# A nanobody against an HPt domain, swap by swap

Our target is a histidine phosphotransfer (HPt) domain-containing protein from Fusobacterium ulcerans. The site is a mostly helical surface where leucines and phenylalanines lie among arginines.

Target sequence: MNYKEVLKEHGTDIEVTLLRFCQDEKLYKRFLERFFRGENVERIREICKDEKYQELEIATHTYKGVCGNLGLSKLQKYFEEIREKIRKENYENLEELIEKALKEKKELGEALEKSRDWY

Starting nanobody: EVQLVESGGGLVKPGGSLRLSCAASGFTFSITLMAWFRQAPGKEREFVSAILDPTMIVYADSVKGRFTISRDNAKNSLYLQMNSLRAEDTAVYYCAATAYSGDGGTKLYWGQGTLVTVSS

Folding the sequences together gives this model.
Amino acid sequence: MNYKEVLKEHGTDIEVTLLRFCQDEKLYKRFLERFFRGENVERIREICKDEKYQELEIATHTYKGVCGNLGLSKLQKYFEEIREKIRKENYENLEELIEKALKEKKELGEALEKSRDWY
Amino acid sequence: EVQLVESGGGLVKPGGSLRLSCAASGFTFSITLMAWFRQAPGKEREFVSAILDPTMIVYADSVKGRFTISRDNAKNSLYLQMNSLRAEDTAVYYCAATAYSGDGGTKLYWGQGTLVTVSS
Repeated sequence: MNYKEVLKEHGTDIEVTLLRFCQDEKLYKRFLERFFRGENVERIREICKDEKYQELEIATHTYKGVCGNLGLSKLQKYFEEIREKIRKENYENLEELIEKALKEKKELGEALEKSRDWY
Repeated sequence: EVQLVESGGGLVKPGGSLRLSCAASGFTFSITLMAWFRQAPGKEREFVSAILDPTMIVYADSVKGRFTISRDNAKNSLYLQMNSLRAEDTAVYYCAATAYSGDGGTKLYWGQGTLVTVSS
């Protein structure tokens, strides 16, 4: 599978998303690589365990925006749900929701690295 | 109504520095990916750098460590600080963005370009 087929299976509207990246697939891949290579998103696990909910809300708002621009619709939805729970002061099952989001990020990142045209 | 206007190009000696600016209008700048591309004579346009926000910045390998992209959302401006310039950096530099204009929908827009010449 090529990288676009992987993204489509994970809910990405490729045509709309590529427009945001100047119709340049190399540019889009560079931002995807930047997003998946780092562990900045994974820090939300520790922020949540430390009950730093104001920090967590800011972080998930940021990641919702980044995922929206990258077309990562499943991740965007997870971060939206996490953020809305924090805004309503509903911390029930929040750690489980965070682990679901991080699992999706890991699975998508691994599938992209295995795609035929990633490199 | 969407406008991207580059400035700051000029003639500079190898090892020198220039700072390019791109003034943007006609769209919501703060949420839009902004990019620099360049085109050398007789070559295809190539990617230089792009920025979504301060945590999401990318560079072409040929400019990493020498060029720094930044944006000022309050001034609707995109910048490219170019240091340690080389002859191969000689090109017309373009500001680019995909933006919604209302009447034209979502489209890729290019500035007119600004010439950078690196020569002895």

Structures and outcomes alike are computed, not measured, and real binding may differ.

Numbering runs sequentially along each chain, not by an antibody scheme. Residues belong to the nanobody unless marked as the target's, and CDR1, CDR2 and CDR3 are its binding loops. Each mutant is built on, and compared with, the incumbent: the best design so far, which stays until beaten.

## CDR3 and CDR2

Is threonine 98 to valine a gain-of-affinity swap?

Result: No, predicted affinity falls. Thr98, in CDR3, rests against target Leu19 and Arg20 and hydrogen bonds to that leucine's backbone. The mutant cannot be placed reliably on the target. Valine has threonine's shape without its hydroxyl, so the missing hydrogen bond is the likely cause.

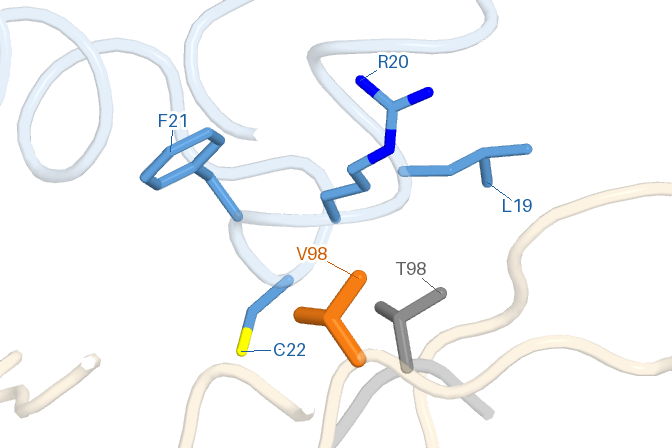
Threonine 98 to valine near target Leu19 and Arg20, with the old side chain gray, the new one orange and the target blue. The close-ups each come from a single predicted structure, whose polar contacts are dashed; a bond that most other predictions lack is treated as absent in the text.

May I ask whether threonine 55 to glutamine, with threonine 98 to aspartate, is bad news for binding?

Result: Yes, the prediction is bad news. Thr55, in CDR2, only grazes target Arg34, and the mutant has no dependable placement. Charged aspartate cannot donate a hydrogen bond as Thr98 can, which may matter, though either swap could be responsible.

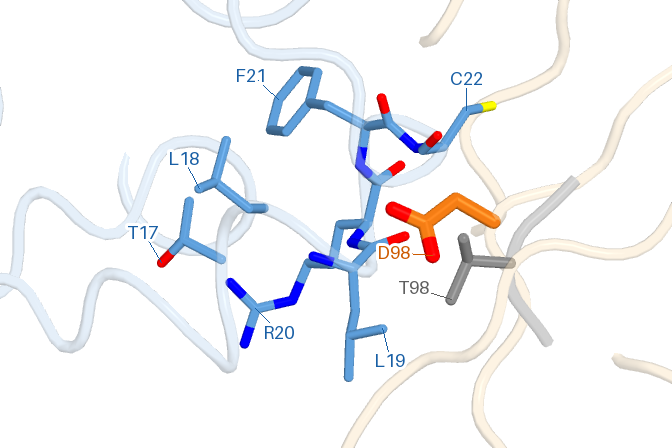
Threonine 98 to aspartate near target Leu19, Arg20 and Phe21.

Should we expect threonine 55 to phenylalanine, with valine 58 to proline, to leave binding intact or change it?

Result: Expect a change for the worse. Val58, in CDR2, lies against target Arg30 and Phe31, while the mutant's contacts are uncertain. Proline may distort the strand here, but we cannot separate its effect from phenylalanine's.

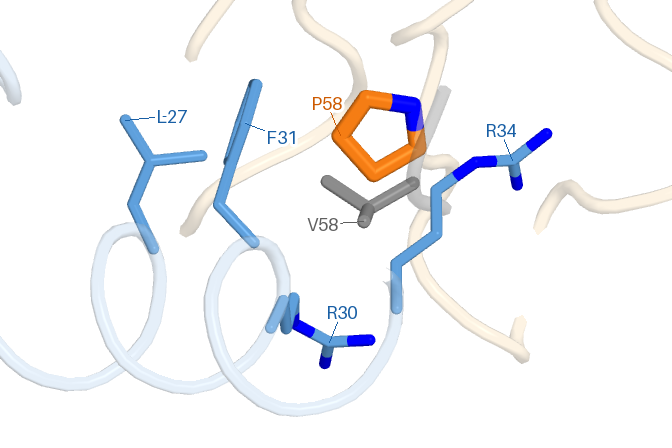
Valine 58 to proline near target Arg30 and Phe31.

Is the interaction likely to be reinforced by valine 58 to glutamine plus threonine 98 to valine?

Result: No, it is predicted to be undermined. No convincing complex emerges. Glutamine puts a polar group where valine meets target Phe31, but Val98 is already harmful alone, so we learn little about position 58.

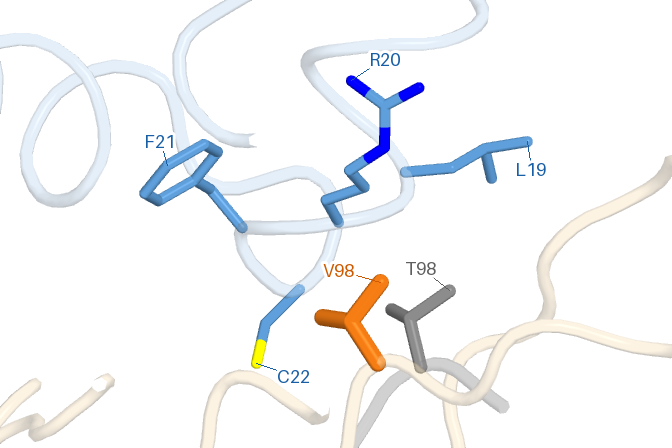
Threonine 98 to valine near target Leu19, Arg20 and Cys22.

Can you tell me what methionine 56 to tyrosine, with threonine 98 to aspartate, does to affinity?

Result: It lowers computed affinity. Met56, in CDR2, nestles among target Phe31, Arg34, Phe35 and Val66. Where the mutant sits is unresolved, and with Thr98 also gone, we cannot conclude that this largely hydrophobic patch rejects tyrosine.

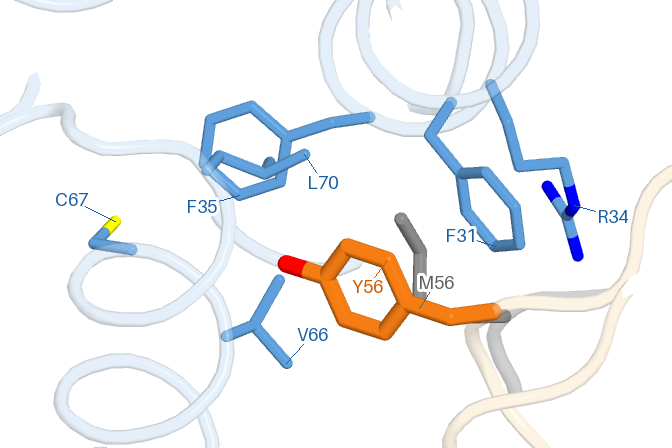
Methionine 56 to tyrosine near target Phe31, Phe35 and Val66.

Do leucine 33 to serine and methionine 56 to isoleucine bring a gain of affinity?

Result: No, they reduce predicted affinity. Leu33, in CDR1, covers target Phe21 and Phe31, and the mutant finds no clear seat. Small, polar serine may leave those rings exposed, or branched isoleucine may fit less well than flexible methionine.

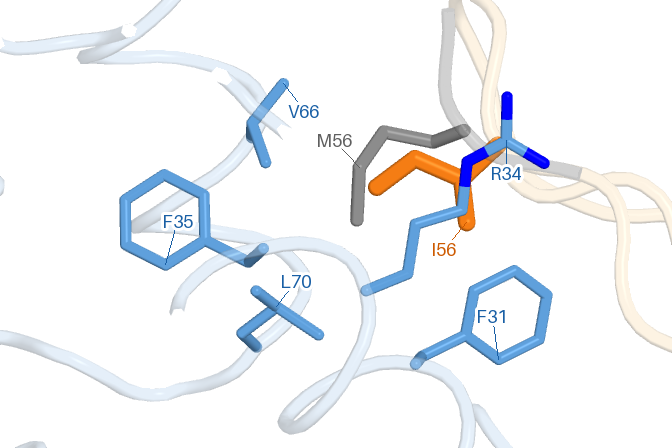
Methionine 56 to isoleucine near target Phe31, Phe35 and Val66.

Would you say threonine 55 to glutamine, with methionine 56 to phenylalanine, is bad news for binding?

Result: No, predicted binding is far better, and this mutant becomes the incumbent. Gln55 makes a backbone hydrogen bond with target Arg34, which threonine only brushed. Phe56 gives up target Phe31, keeps the target's Arg34, Phe35 and Val66, and reaches its Glu39, Thr62 and Tyr63. A broad ring plausibly fills this patch better, though neither swap is tested alone.

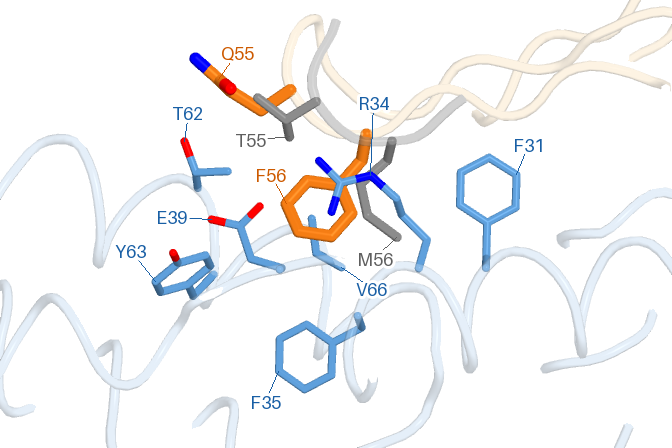
Methionine 56 to phenylalanine and threonine 55 to glutamine near target Arg34, Phe35 and Val66.

On this new incumbent, should we expect threonine 98 to valine to leave binding intact?

Result: No, expect it to be far worse. The hydroxyl that bonds to the backbone of target Leu19 is removed, and the placement again becomes unreliable. The improved CDR2 apparently cannot compensate.

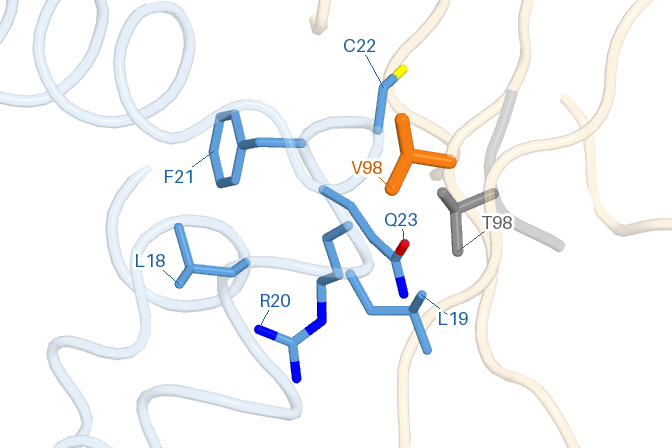
Threonine 98 to valine near target Leu19, Arg20 and Gln23.

## CDR1 and the neighbouring loops

Is the interaction likely to be reinforced by isoleucine 31 to histidine plus phenylalanine 56 to asparagine?

Result: No, the modelled interaction weakens. In CDR1, Ile31 skims target Asn69, whereas His31 holds no lasting contact. Asn56 only brushes target Phe31, Arg34 and Val66. Lost packing may outweigh a new salt bridge from framework Asp61 to target Arg30, though histidine could contribute.

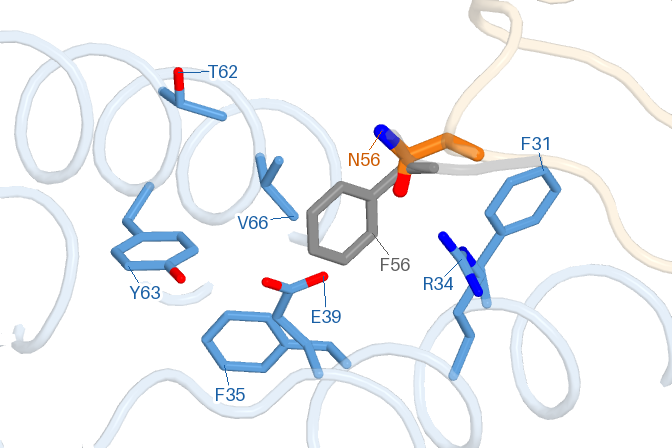
Phenylalanine 56 to asparagine near target Phe31, Arg34 and Val66.

What do isoleucine 31 to threonine and alanine 50 to serine do to affinity?

Result: They lower predicted affinity sharply. Ala50, in CDR2, sits against target Leu27 and Phe31, and the mutant yields no trustworthy arrangement. Burying a hydroxyl against those greasy side chains could be costly, although Thr31 is not ruled out.

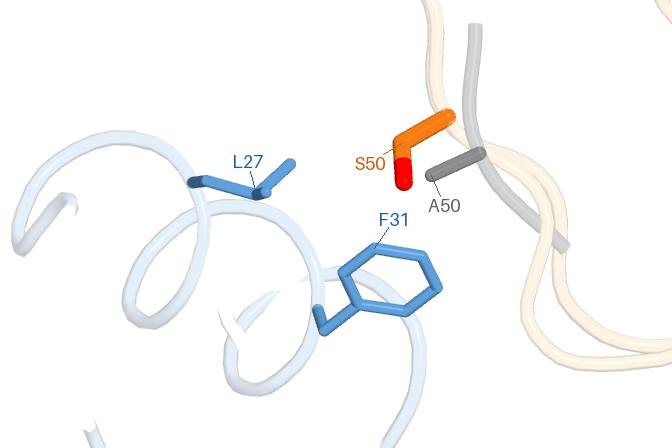
Alanine 50 to serine near target Leu27 and Phe31.

Is threonine 106 to isoleucine a gain-of-affinity swap?

Result: No, predicted affinity is about unchanged, so the incumbent stays. This CDR3 position shifts from target Leu19 to target Arg20, as does Thr98's hydrogen bond. Asp61 gains a salt bridge with target Arg30, while Tyr59 loses its backbone hydrogen bond there. The trades seem to cancel.

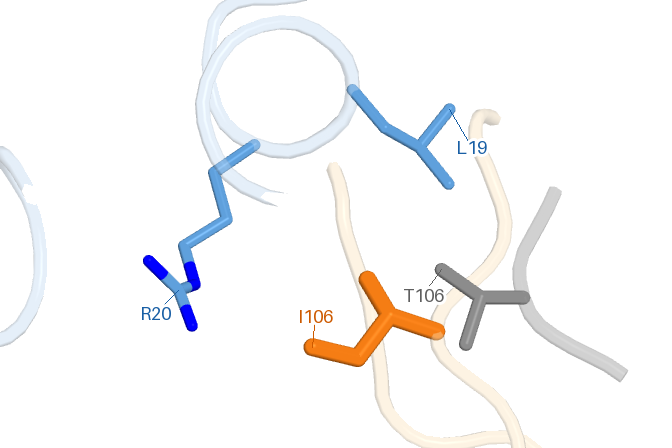
Threonine 106 to isoleucine near target Leu19 and Arg20.

If you don't mind my asking, is isoleucine 31 to proline bad news for binding?

Result: No, predicted binding improves, and Pro31 joins the incumbent. Proline loses isoleucine's faint touch on target Asn69, but Thr32 now meets that residue and Asp53 makes a backbone hydrogen bond with it. Pro54 reaches target Val66. Meanwhile, Gln55 loses its hydrogen bond and Phe56 leaves target Thr62 and Tyr63. Proline restricts the backbone, so it may help by positioning its neighbours.

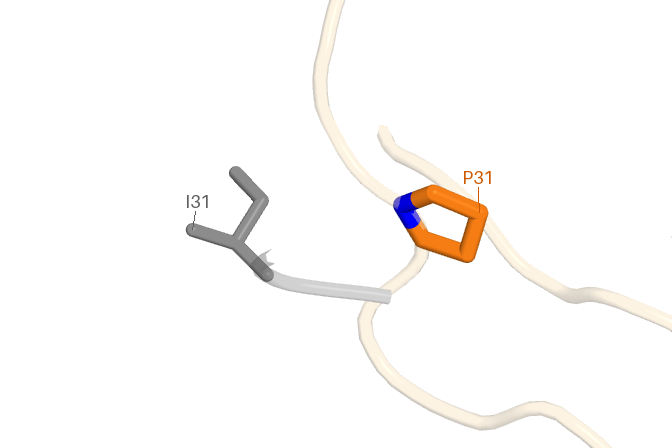
Isoleucine 31 to proline, with no target residue near enough to show.

## CDR2 and its flanks

Should we expect phenylalanine 56 to glutamate to leave binding intact or change it?

Result: Expect it roughly intact, so the incumbent keeps Phe56. Glutamate retains contact with target Phe31 and Arg34 and forms a salt bridge with the latter. That pairing may offset its departure from target Phe35, Glu39 and Val66, and Pro54's from the same valine.

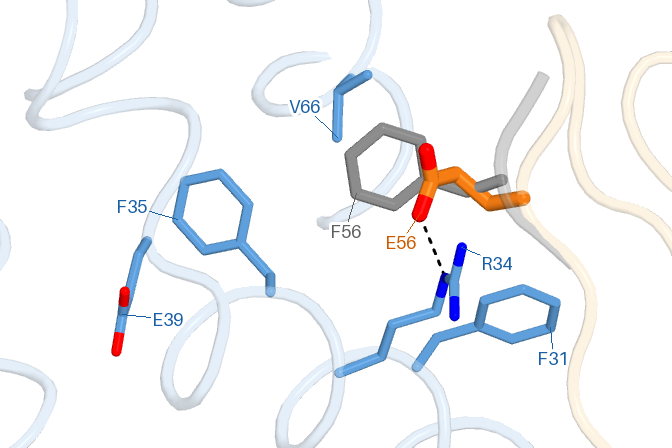
Phenylalanine 56 to glutamate near target Phe31 and Arg34.

Are alanine 50 to isoleucine and tyrosine 59 to tryptophan likely to reinforce the interaction?

Result: No, they are predicted to undermine it severely. Ile50 still meets target Leu27 and Phe31, and Trp59 makes a backbone hydrogen bond with target Arg30, which Tyr59 now only grazes. But Thr32, Leu33 and Pro54 lose target Asn69, Phe31 and Val66, respectively. Added bulk may prop the surfaces apart.

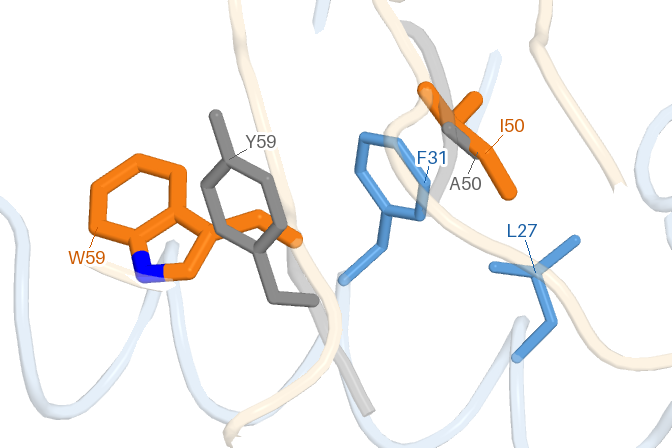
Alanine 50 to isoleucine and tyrosine 59 to tryptophan, with target Leu27 and Phe31.

Can you tell me what aspartate 53 to leucine, with threonine 106 to isoleucine, does to affinity?

Result: It raises computed affinity, and both swaps enter the incumbent. Leu53 keeps the backbone hydrogen bond with target Asn69, though Thr32 loses that neighbour. Ile106 touches target Leu19 and Arg20 just as threonine does. These contacts do not explain the gain. Ile106 alone was neutral on an earlier incumbent, which hints at Leu53 or the combination.

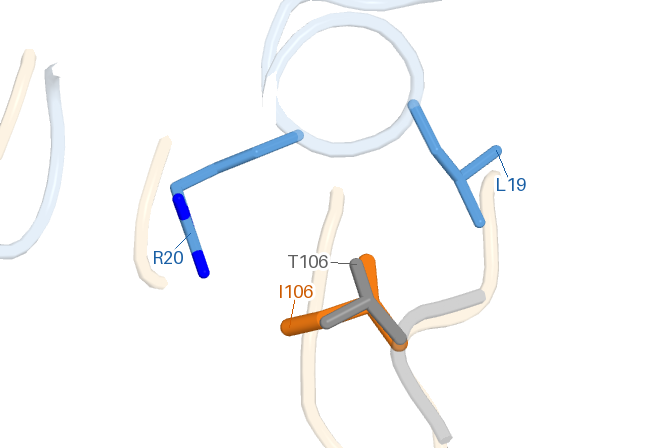
Threonine 106 to isoleucine beside target Leu19 and Arg20.

Do alanine 50 to tryptophan and leucine 108 to isoleucine bring a gain of affinity?

Result: No, predicted affinity drops steeply. Trp50 keeps target Phe31 but loses target Leu27, and Leu33 loses both. Position 108, in CDR3, moves from target Cys22 to target Arg20, and framework Phe37 also leaves that cysteine. The large ring may act as a wedge, though Ile108 could share the blame.

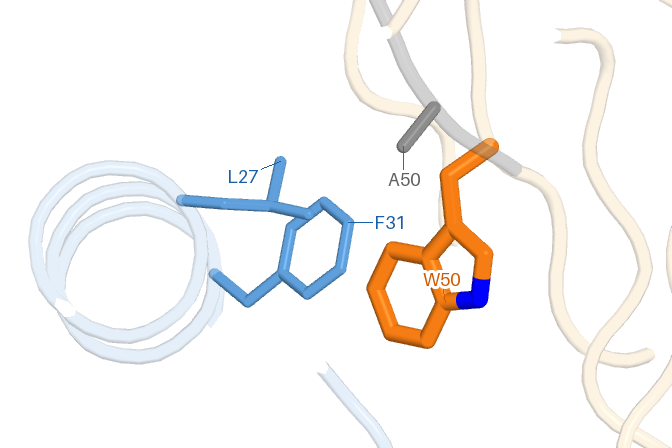
Alanine 50 to tryptophan near target Leu27 and Phe31.

May I ask whether alanine 50 to leucine, with phenylalanine 56 to lysine, is bad news for binding?

Result: Yes, the prediction is very bad news. No credible bound structure appears, so we can only infer why. Leucine may crowd target Leu27 and Phe31, while lysine replaces an aromatic contact with a positive charge beside target Arg34.

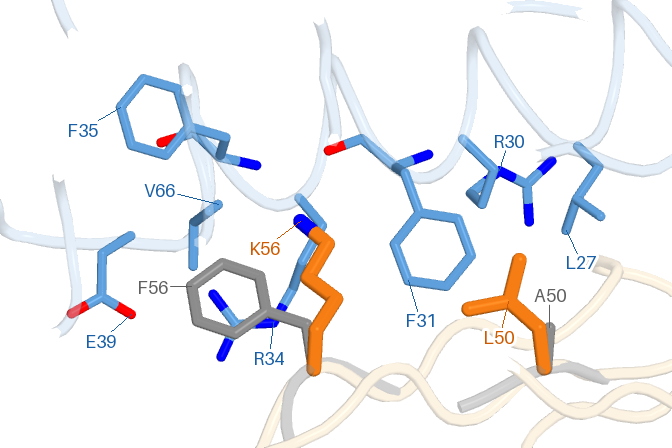
Phenylalanine 56 to lysine and alanine 50 to leucine near target Leu27, Phe31 and Arg34.

Should we expect threonine 32 to glutamine, with valine 58 to tryptophan, to leave binding intact or change it?

Result: Expect a large change for the worse. Position 32 stays at the fringe of target Arg20 and Asn69. Val58 touches target Arg30, Phe31 and Arg34, but Trp58 keeps only the phenylalanine. Leu33 and Ala50 lose target Leu27, and Phe37 loses target Asp24. Tryptophan may be too big here, though it is not tested alone.

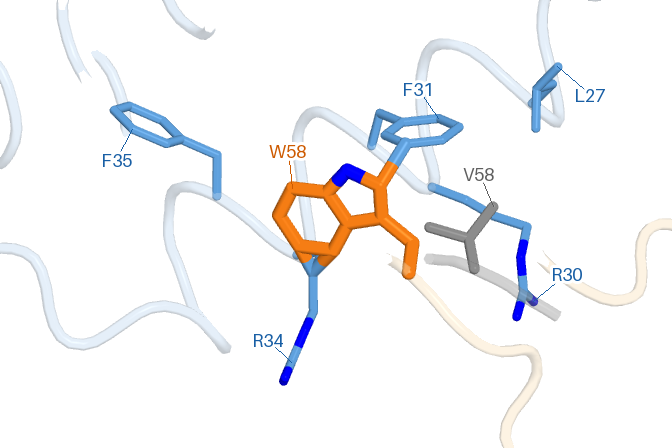
Valine 58 to tryptophan near target Arg30, Phe31 and Arg34.

Is the interaction likely to be reinforced by isoleucine 51 to threonine plus leucine 52 to isoleucine?

Result: No, modelled binding weakens. Position 51 still hardly reaches target Phe31, and position 52 still meets target Phe21, Phe31 and Asn69. Leu33 and Phe37 lose target Phe31 and Asp24, respectively, while Leu53, Gln55 and Thr98 gain contact with target Val66, Arg34 and Cys22. This mixed exchange offers no clear explanation.

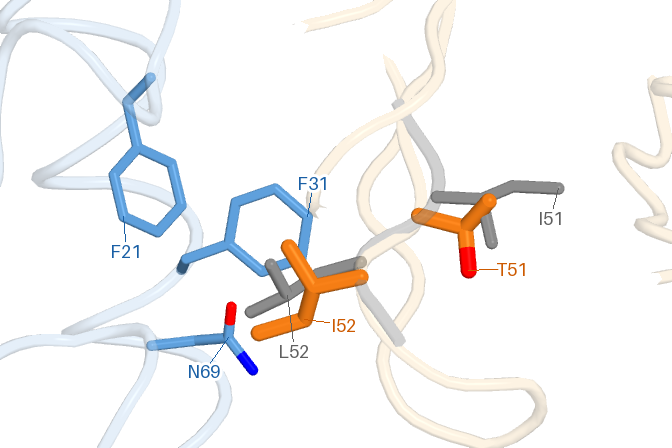
Leucine 52 to isoleucine and isoleucine 51 to threonine near target Phe21, Phe31 and Asn69.

## The whole interface

The best design carries Pro31, Leu53, Gln55, Phe56 and Ile106. It is predicted to bind far better than the start, with a confidently modelled interface.

Final nanobody: EVQLVESGGGLVKPGGSLRLSCAASGFTFSPTLMAWFRQAPGKEREFVSAILLPQFIVYADSVKGRFTISRDNAKNSLYLQMNSLRAEDTAVYYCAATAYSGDGGIKLYWGQGTLVTVSS

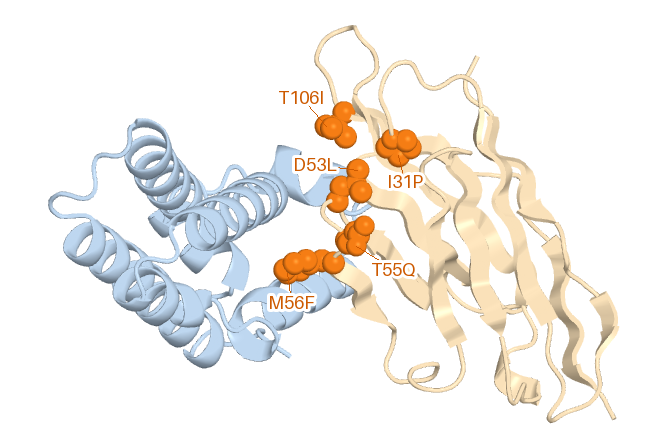
The final complex, target pale blue and nanobody pale orange, with side chains that differ from the start as orange spheres.

What, then, does this target want? The predictions favor a hydrophobic centre, with Leu33, Ala50, Leu52 and Val58 covering target Phe21, Leu27 and Phe31, flanked by framework Phe37 and Phe47. They favor keeping alanine at 50 and valine at 58: every mutant altering either fares worse, although each carries a second swap.

Around that centre, they favor threonine at 98, whose hydroxyl bonds to the target backbone at Leu19 or, in the final design, Arg20. Position 56 suits phenylalanine for packing or, about equally, glutamate for pairing with target Arg34. Proline is favored at 31, as is Leu53 together with Ile106, while Tyr59 and Asp61 supply polar contacts to target Arg30.

The clearest thing to avoid, by these predictions, is losing the hydroxyl at 98. More tentatively, they discourage bulky or polar swaps in the centre, and asparagine or lysine at 56.